Scientist: This site on an HNH endonuclease from Alphaproteobacteria mixes greasy tryptophan, phenylalanine and leucine side chains with charged arginines and lysines. How does an antibody Fv cover the first kind while finding partners for the second?

The target sequence, possibly a single domain, is: MPIRAENRWLYPIDWQQLSGTIRFERAGRRCEQCRRPHLRRVAHLGDGRWWDAEASCWRSDQGKRVSMKAGFTLASVRMTYVVLACAHLDHDPGNSASNNLRALCQRCHMIHDAAEHRWQRWWNAFRLRALRDLYEDPRITRQRDAAS

The starting Fv is: VH: EVQLQESGPSLVKPSQTLSLTCSVTGDSVTTWEWSWIRKFPGNKLEYMGYIDEDGDTEYHPSLKSRISITRDTSKNQYYLQLNSVTTEDTATYYCASAAPKVWGAGTTVTVSS VL: DIVLTQSPATLSVTPGDSVSLSCRASQSIANFFHWYQQKSHESPRLLIKYATTLESGIPSRFSGSGSGTDFTLSINSVETEDFGMYFCQQPLGDIRTFGGGTKLEIK

Structure prediction before any mutation:
Amino acid sequence: MPIRAENRWLYPIDWQQLSGTIRFERAGRRCEQCRRPHLRRVAHLGDGRWWDAEASCWRSDQGKRVSMKAGFTLASVRMTYVVLACAHLDHDPGNSASNNLRALCQRCHMIHDAAEHRWQRWWNAFRLRALRDLYEDPRITRQRDAAS
Amino acid sequence: EVQLQESGPSLVKPSQTLSLTCSVTGDSVTTWEWSWIRKFPGNKLEYMGYIDEDGDTEYHPSLKSRISITRDTSKNQYYLQLNSVTTEDTATYYCASAAPKVWGAGTTVTVSS
Amino acid sequence: DIVLTQSPATLSVTPGDSVSLSCRASQSIANFFHWYQQKSHESPRLLIKYATTLESGIPSRFSGSGSGTDFTLSINSVETEDFGMYFCQQPLGDIRTFGGGTKLEIK
């Protein structure tokens, strides 16, 4: 995913080189979750299963070979173009330690981000509720008035 | 480049276990799908089974009761064991990677008294 | 299980002839289909992947066509080095399967 302009200051100066090392050297141009190959068009079934053309097998959304026995149909096969991006595992773009970075395809990156988006919505709601309780707590209000 | 080399006995007696080794260079046996394929007299090919990067195996249904594919990651080798062989197991045995695209040279095994 | 039926079993030709080899699948496999060549005393060699894509290093006189259930390997102007066995293969099942083979031999 491209770096948003407002977040660029959080990334190291050598981010492009670091991201490339993670994606191409450590990950070997394959997603570190599902193993989808960088810059290839892959066939997939929409549920995370995808065709590994190099190994000539179907793989799960965890990159493991899966059985495609009776009932297999090609009508559900779709094509997608795979691009790897480097994701921060703790969702902190200021933490570029190599064990906090993972090369992910678009699908795995979206799943990773979706979990963080749910946490962010919860945290915003909690913070707003906590702030409201501080200002509307009668015990706190009475103390302030007494002190004034 | 990936290279594969089969090794093992060329003659096995009926009812014994056939054991073959595939030595892999140029890649790790933990990165891909590694398979055994055999060619019978009469030029028929049979895909026997594989071991994948996680160590999970899948076998041809007709062999499932007597085949085992294992690996040793420290030696970068993987193995075929075929129990209770008969003369019908006489074949040239190949180890192979991926598609398969890369094949070993093959080793001929005769099952005979 | 997906069965691959190759025909003919044997094809006798003179160098310079153009030939076609056939493979039929028992059910649709789209383009998930490969051709292999095996010469005497050699290991099999991948020729064509995904029905039509020529593998790197394979001469352009080889070509593949078809999809679904009917697949054809064509050799334009057969050379003496082309004689040997040809196998089709499908990778969609739990265990890959090969066709029974076509022997290309000199007439």

Colleague: At the start, VL covers the hydrophobic patch around target Trp51, Trp58, Phe72 and Leu74, while acidic VH residues face target Arg35, Arg59 and Arg65. All structures and binding effects here come from evaluating modelled interfaces, not from measurement. Numbering is sequential along each chain, and residues without a VH or VL label belong to the target.

Scientist: VL Pro91, in CDR-L3, rests against Trp51. What does proline 91 to asparagine do?

Colleague: It is predicted to be very harmful, and no reliable binding pose emerges. A polar amide is probably a poor cover for the indole ring, and the loop also loses proline's rigidity.

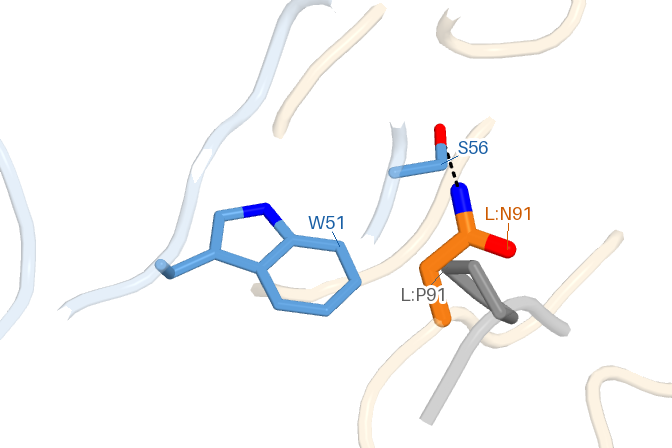
VL proline 91 to asparagine beside Trp51 and Ser56, with the old side chain gray, the new one orange and target residues blue. The close-ups each come from a single predicted structure, whose polar contacts are dashed; the text goes by what most predictions agree on, which may be fewer bonds.

Scientist: What about VL proline 91 to glutamate, with VL serine 28 to lysine? That serine only grazes Leu74.

Colleague: The pair comes out far behind in the prediction, with no dependable pose. Burying a charge against Trp51 could be costly, though the lysine may share the blame.

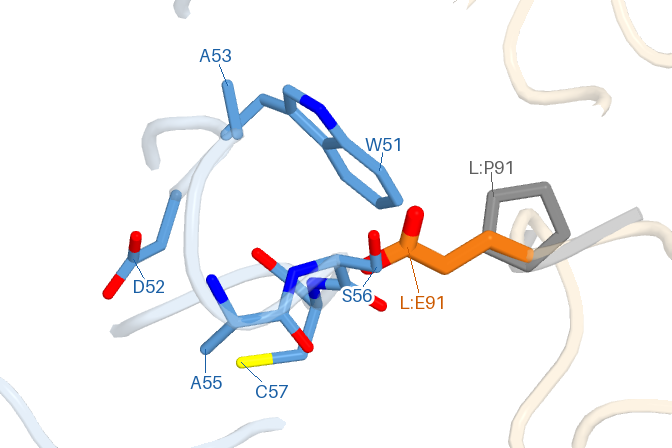
VL proline 91 to glutamate, overlaid on the earlier pose near Trp51, Ala53 and Ser56.

Scientist: Suppose VL proline 91 to asparagine comes with VH alanine 98 to proline, in CDR-H3 at the edge of Glu54.

Colleague: That is computed to be unfavorable, though less so than the asparagine alone. The new proline may soften the loss, but the pose is too uncertain to show how.

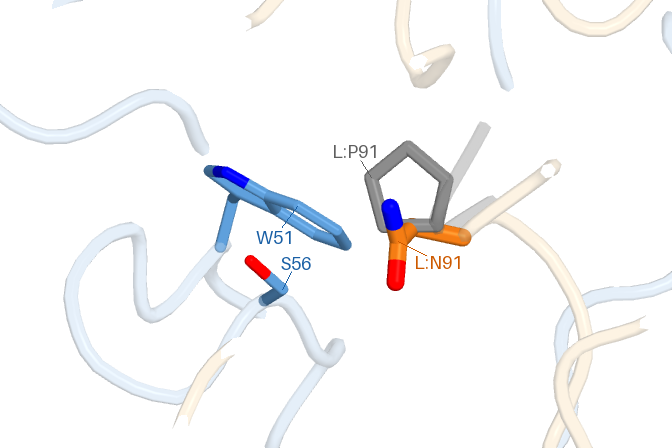
VL proline 91 to asparagine, with Trp51 and Ser56.

Scientist: VL Tyr50, in CDR-L2, lies against Trp51 and Ala53, hydrogen bonding to the former and to the latter's backbone. How does tyrosine 50 to tryptophan fare?

Colleague: It falls far behind in the prediction, and the complex has no convincing arrangement. The larger ring lacks the hydroxyl and probably cannot reproduce tyrosine's fit.

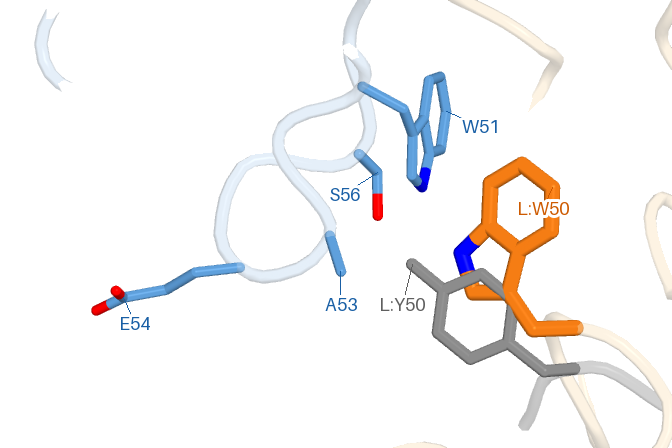
VL tyrosine 50 to tryptophan near Trp51, Ala53 and Glu54.

Scientist: In CDR-L1, VL Ala30 contacts Leu74, and VL Phe32 contacts both Leu74 and Trp51. What of alanine 30 to leucine with phenylalanine 32 to leucine?

Colleague: Together they are predicted to be very harmful, leaving no trustworthy pose. Being hydrophobic is apparently not enough. The patch may need the flat ring, or the added bulk at VL position 30 may crowd it.

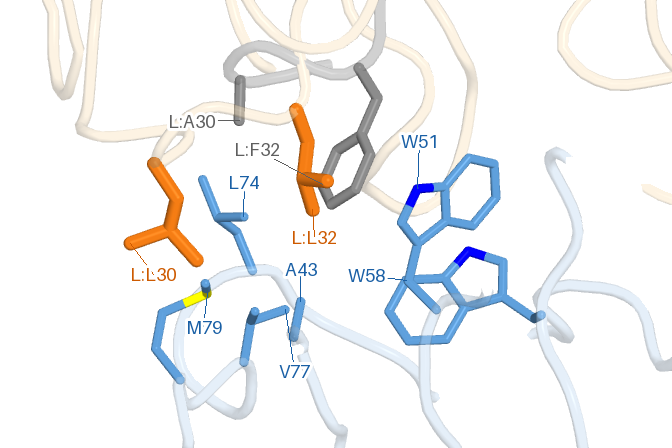
VL alanine 30 to leucine and phenylalanine 32 to leucine among Trp51, Trp58 and Leu74.

Scientist: And VL phenylalanine 32 to isoleucine with VL tyrosine 50 to arginine? Both original rings touch Trp51.

Colleague: This candidate is computed to be strongly unfavorable, and its placement is unreliable. Stripping aromatic cover from Trp51 is a plausible cause, though the two effects cannot be separated.

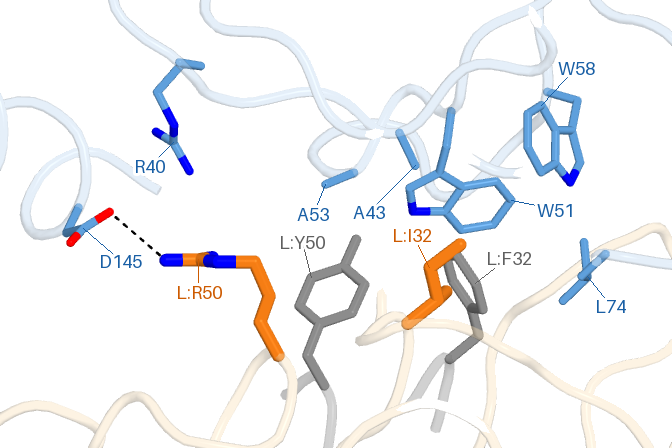
VL phenylalanine 32 to isoleucine and tyrosine 50 to arginine around Trp51, Ala53 and Leu74.

Scientist: VH Trp32 sits on Glu54 and Ala55, while VH Tyr50 leans on Arg65 and hydrogen bonds to it. What happens with tryptophan 32 to tyrosine and tyrosine 50 to methionine?

Colleague: They are predicted to be harmless but bring no gain, so the start remains the running best. VH Tyr32 makes no lasting contact, and VH Met50 lies along Arg65 without the hydrogen bond. These positions seem to have some latitude.

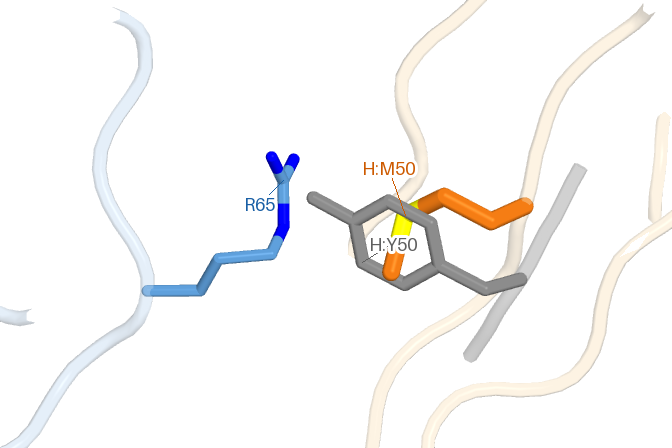
VH tyrosine 50 to methionine beside Arg65.

Scientist: VL His34 just brushes Ser56. How about histidine 34 to glycine?

Colleague: The prediction puts it far behind, without a credible pose. So slight a contact doesn't explain that. The histidine may support neighboring binder side chains, where glycine would leave a hole.

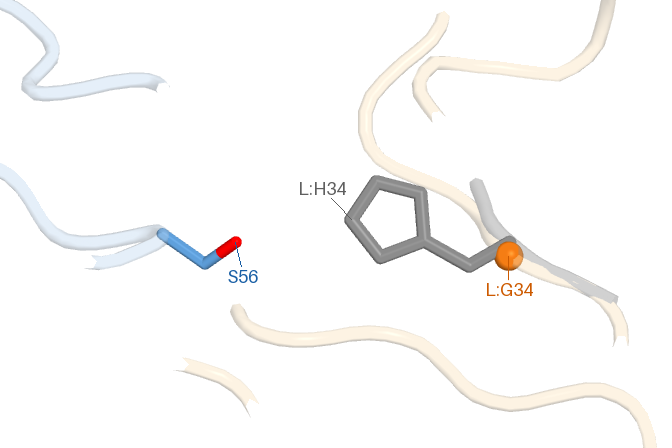
VL histidine 34 to glycine, overlaid on the earlier pose near Ser56.

Scientist: Take VH tryptophan 32 to leucine, at Glu54 and Ala55, with VH aspartate 52 to glutamine. The aspartate only skims Arg65.

Colleague: That combination is computed to be unfavorable, and the pose is uncertain. Leucine offers less surface, and glutamine removes a negative charge near basic target residues. Either could matter.

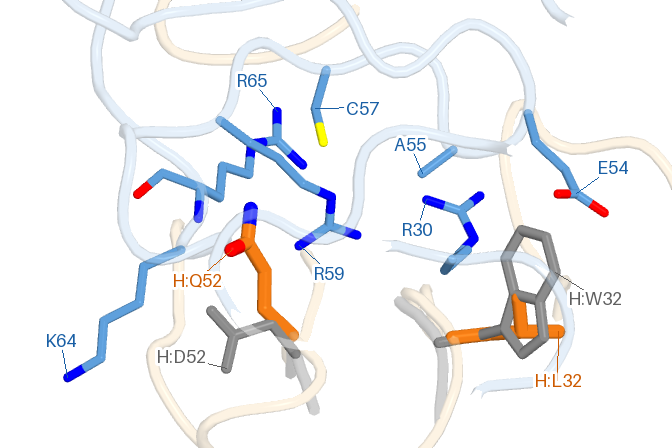
VH tryptophan 32 to leucine and aspartate 52 to glutamine, overlaid on the earlier pose near Glu54, Ala55, Lys64 and Arg65.

Scientist: What does VH aspartate 52 to leucine do by itself, there beside Arg65?

Colleague: It is predicted to be harmful, again with no settled pose. Both replacements tried here remove the acid, suggesting that its charge counts even with little direct contact.

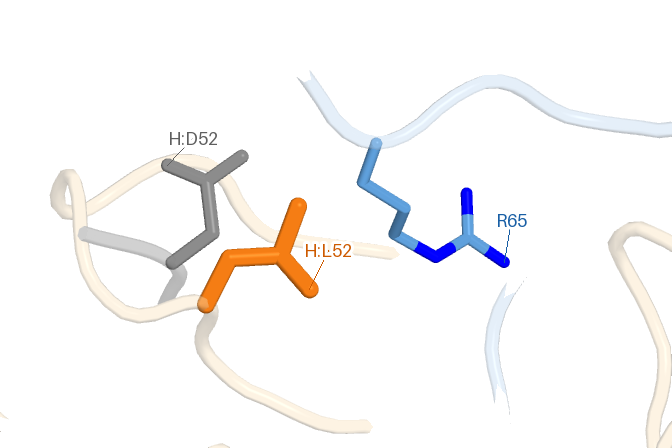
VH aspartate 52 to leucine beside Arg65.

Scientist: VH Thr31 has no persistent target contact. What if threonine 31 to arginine joins VH tyrosine 50 to glutamine, replacing the ring that bonds to Arg65?

Colleague: This candidate comes out ahead in the prediction and becomes the running best, with both mutations. VH Arg31 has no stable partner either, and VH Gln50 rests on Arg65 without the hydrogen bond. Nearby, VH Glu33 switches its salt bridge from Arg65 to Arg59, VH Asp52 pairs with Lys64, and VH Trp32 reaches Arg30, while VL Asp94 loses some contact with Ser67 and Met68. The gain may lie in that rearrangement, but neither mutation can take sole credit.

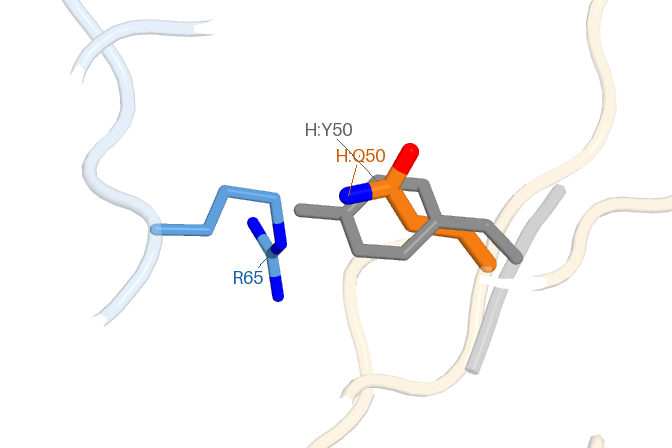
VH tyrosine 50 to glutamine next to Arg65.

Scientist: How about VL tyrosine 50 to phenylalanine, at Trp51 and Ala53, with VL arginine 96 to lysine? The arginine hydrogen bonds to the Ser56 backbone.

Colleague: Conservative as they look, they are computed to be strongly unfavorable, and no clear pose results. Phenylalanine lacks the hydroxyl and lysine lacks the guanidinium group, so either may break a precisely placed hydrogen bond.

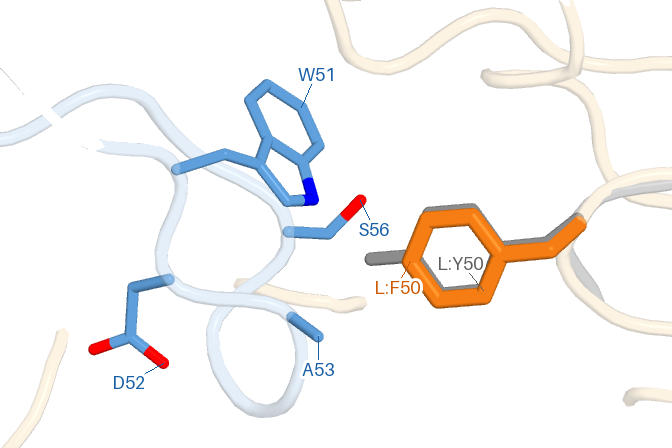
VL tyrosine 50 to phenylalanine, overlaid on the earlier pose near Trp51, Ala53 and Ser56.

Scientist: VL Gly93, in CDR-L3, scarcely reaches Met68. What does glycine 93 to leucine do?

Colleague: It is predicted to be very helpful and joins the running best. The leucine nestles against Met68, Lys69 and Phe72, probably covering nonpolar surface that glycine leaves bare. The pose shifts too. VH Glu33 returns to Arg65, VH Asp52 moves from Lys64 to Arg65, VH Glu53 pairs with Arg59, and VH Trp32 leaves Arg30. One added side chain thus changes contacts across both chains.

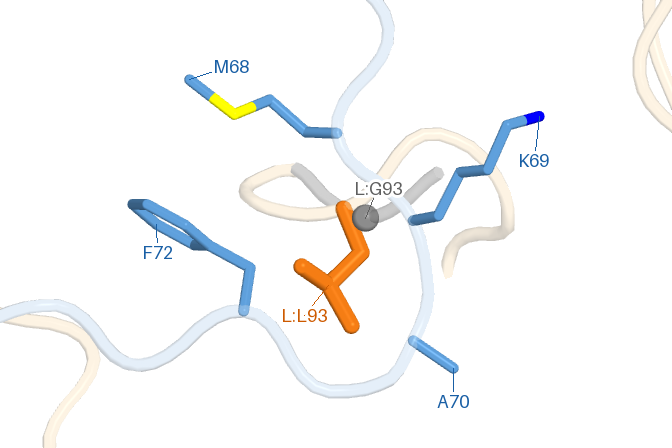
VL glycine 93 to leucine among Met68, Lys69 and Phe72.

Scientist: VL Ile29 makes glancing contact with Leu74. And isoleucine 29 to methionine?

Colleague: The prediction has it about level, so it is not kept. Methionine touches Leu74 just as lightly, suggesting that this similar side chain changes little at the interface.

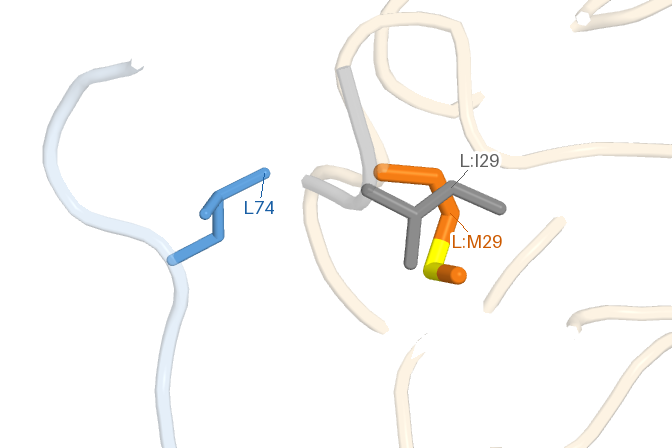
VL isoleucine 29 to methionine near Leu74.

Scientist: VL Asp94 now forms a salt bridge with Arg65, and contacts and hydrogen bonds to Ser67 and the Met68 backbone. What about aspartate 94 to leucine?

Colleague: It comes out far behind in the prediction. Leucine keeps contact with Ser67 and the backbone-to-backbone bond with Met68, but loses the salt bridge and side-chain hydrogen bonds. VL Gln27 also lets go of the Phe72 backbone. VH Glu58 swaps Lys69 for Arg65 and VH Asp54 pairs with Lys64, which apparently cannot replace a well-placed carboxylate.

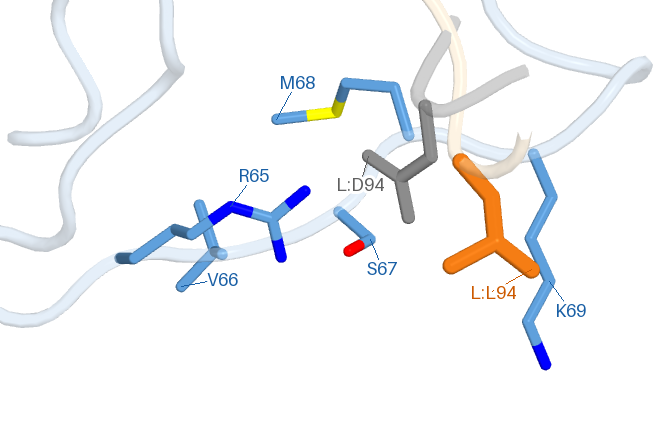
VL aspartate 94 to leucine beside Arg65, Ser67 and Met68.

Scientist: VL Ala30 now lies at the fringe of Leu74 and Val77, and VL Leu93 sits on Met68, Lys69 and Phe72. How do alanine 30 to phenylalanine and leucine 93 to isoleucine fare?

Colleague: They are predicted to be very harmful. VL Phe30 gains contact with Phe72, Thr73 and Leu74, but VL Ile93 misses Phe72. The pose moves, and VH Glu33 and VH Asp52 leave Arg65 for Arg59 and Lys64. The new ring or isoleucine's different branching may disturb the fit, so added contact need not mean a better design.

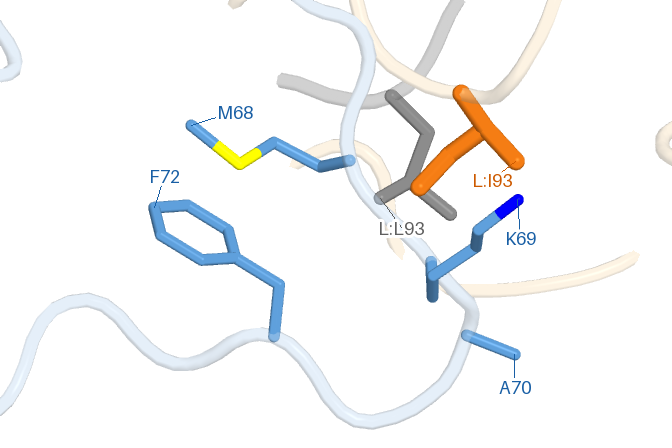
VL leucine 93 to isoleucine with Met68, Lys69 and Phe72.

Scientist: VH Gln50 now hardly meets Arg65, and VL Pro91 still rests on Trp51. What of VH glutamine 50 to tyrosine with VL proline 91 to isoleucine?

Colleague: The pair is computed to be favorable and becomes the running best. The restored tyrosine lies against Arg65 and hydrogen bonds to it, and the isoleucine covers Trp51, although VH Glu53 loses its salt bridge with Arg35. Unlike asparagine or glutamate, isoleucine keeps that spot nonpolar, which probably suits the indole. Each mutation's share remains unknown.

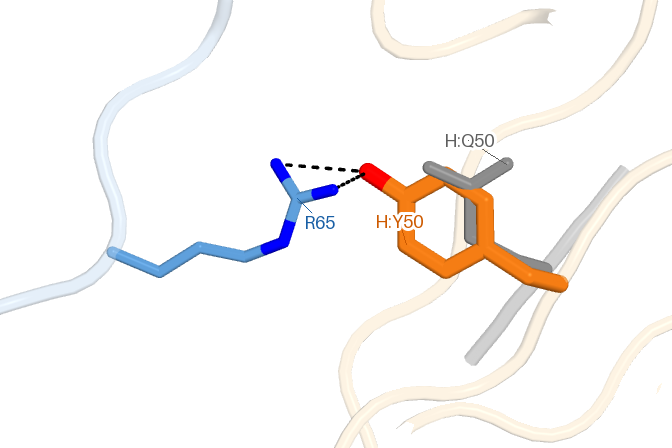
VH glutamine 50 to tyrosine beside Arg65.

Scientist: Which design is best overall?

Colleague: That one, which comes out far ahead of the start in the prediction, with a confidently modelled interface. Its net mutations are VH threonine 31 to arginine, VL proline 91 to isoleucine and VL glycine 93 to leucine.

Its sequence is: VH: EVQLQESGPSLVKPSQTLSLTCSVTGDSVTRWEWSWIRKFPGNKLEYMGYIDEDGDTEYHPSLKSRISITRDTSKNQYYLQLNSVTTEDTATYYCASAAPKVWGAGTTVTVSS VL: DIVLTQSPATLSVTPGDSVSLSCRASQSIANFFHWYQQKSHESPRLLIKYATTLESGIPSRFSGSGSGTDFTLSINSVETEDFGMYFCQQILLDIRTFGGGTKLEIK

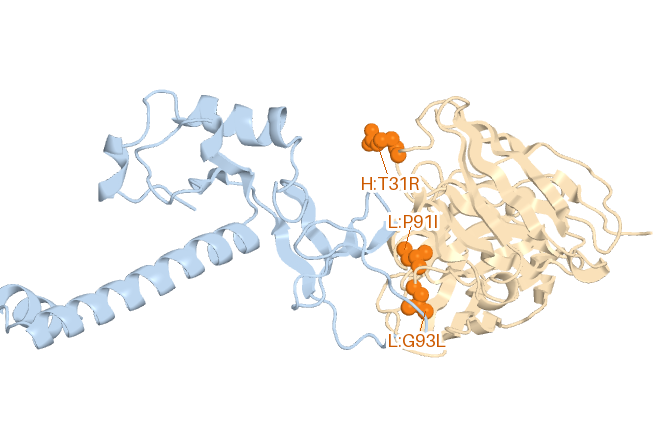
The final complex, with the target pale blue, the binder pale orange and side chains that differ from the start as orange spheres.

Scientist: So what does this target want from a binder?

Colleague: The predictions favor closely fitted hydrophobic cover from VL. Aromatic VL Phe32 and VL Tyr50, with its hydroxyl, surround Trp51 alongside nonpolar VL Ile91. VL Leu92 covers Trp58, Phe72 and Leu74, and VL Leu93, the clearest single gain, reaches Lys69 and Phe72.

For the basic residues, they favor acids: VL Asp94, VH Glu33 and VH Asp52 around Arg65, VH Glu53 at Arg59, and VH Glu58 at Lys69. VL Arg96 bonds to the Ser56 backbone. VH Tyr50 suits Arg65, though that position accepts alternatives.

They argue against a polar side chain at VL position 91, replacing VL Tyr50, emptying VL position 34, or removing the acid at VL position 94 or VH position 52. Bulk at VL position 30 and loss of the ring at VL position 32 also look risky, although both appear only in paired mutations.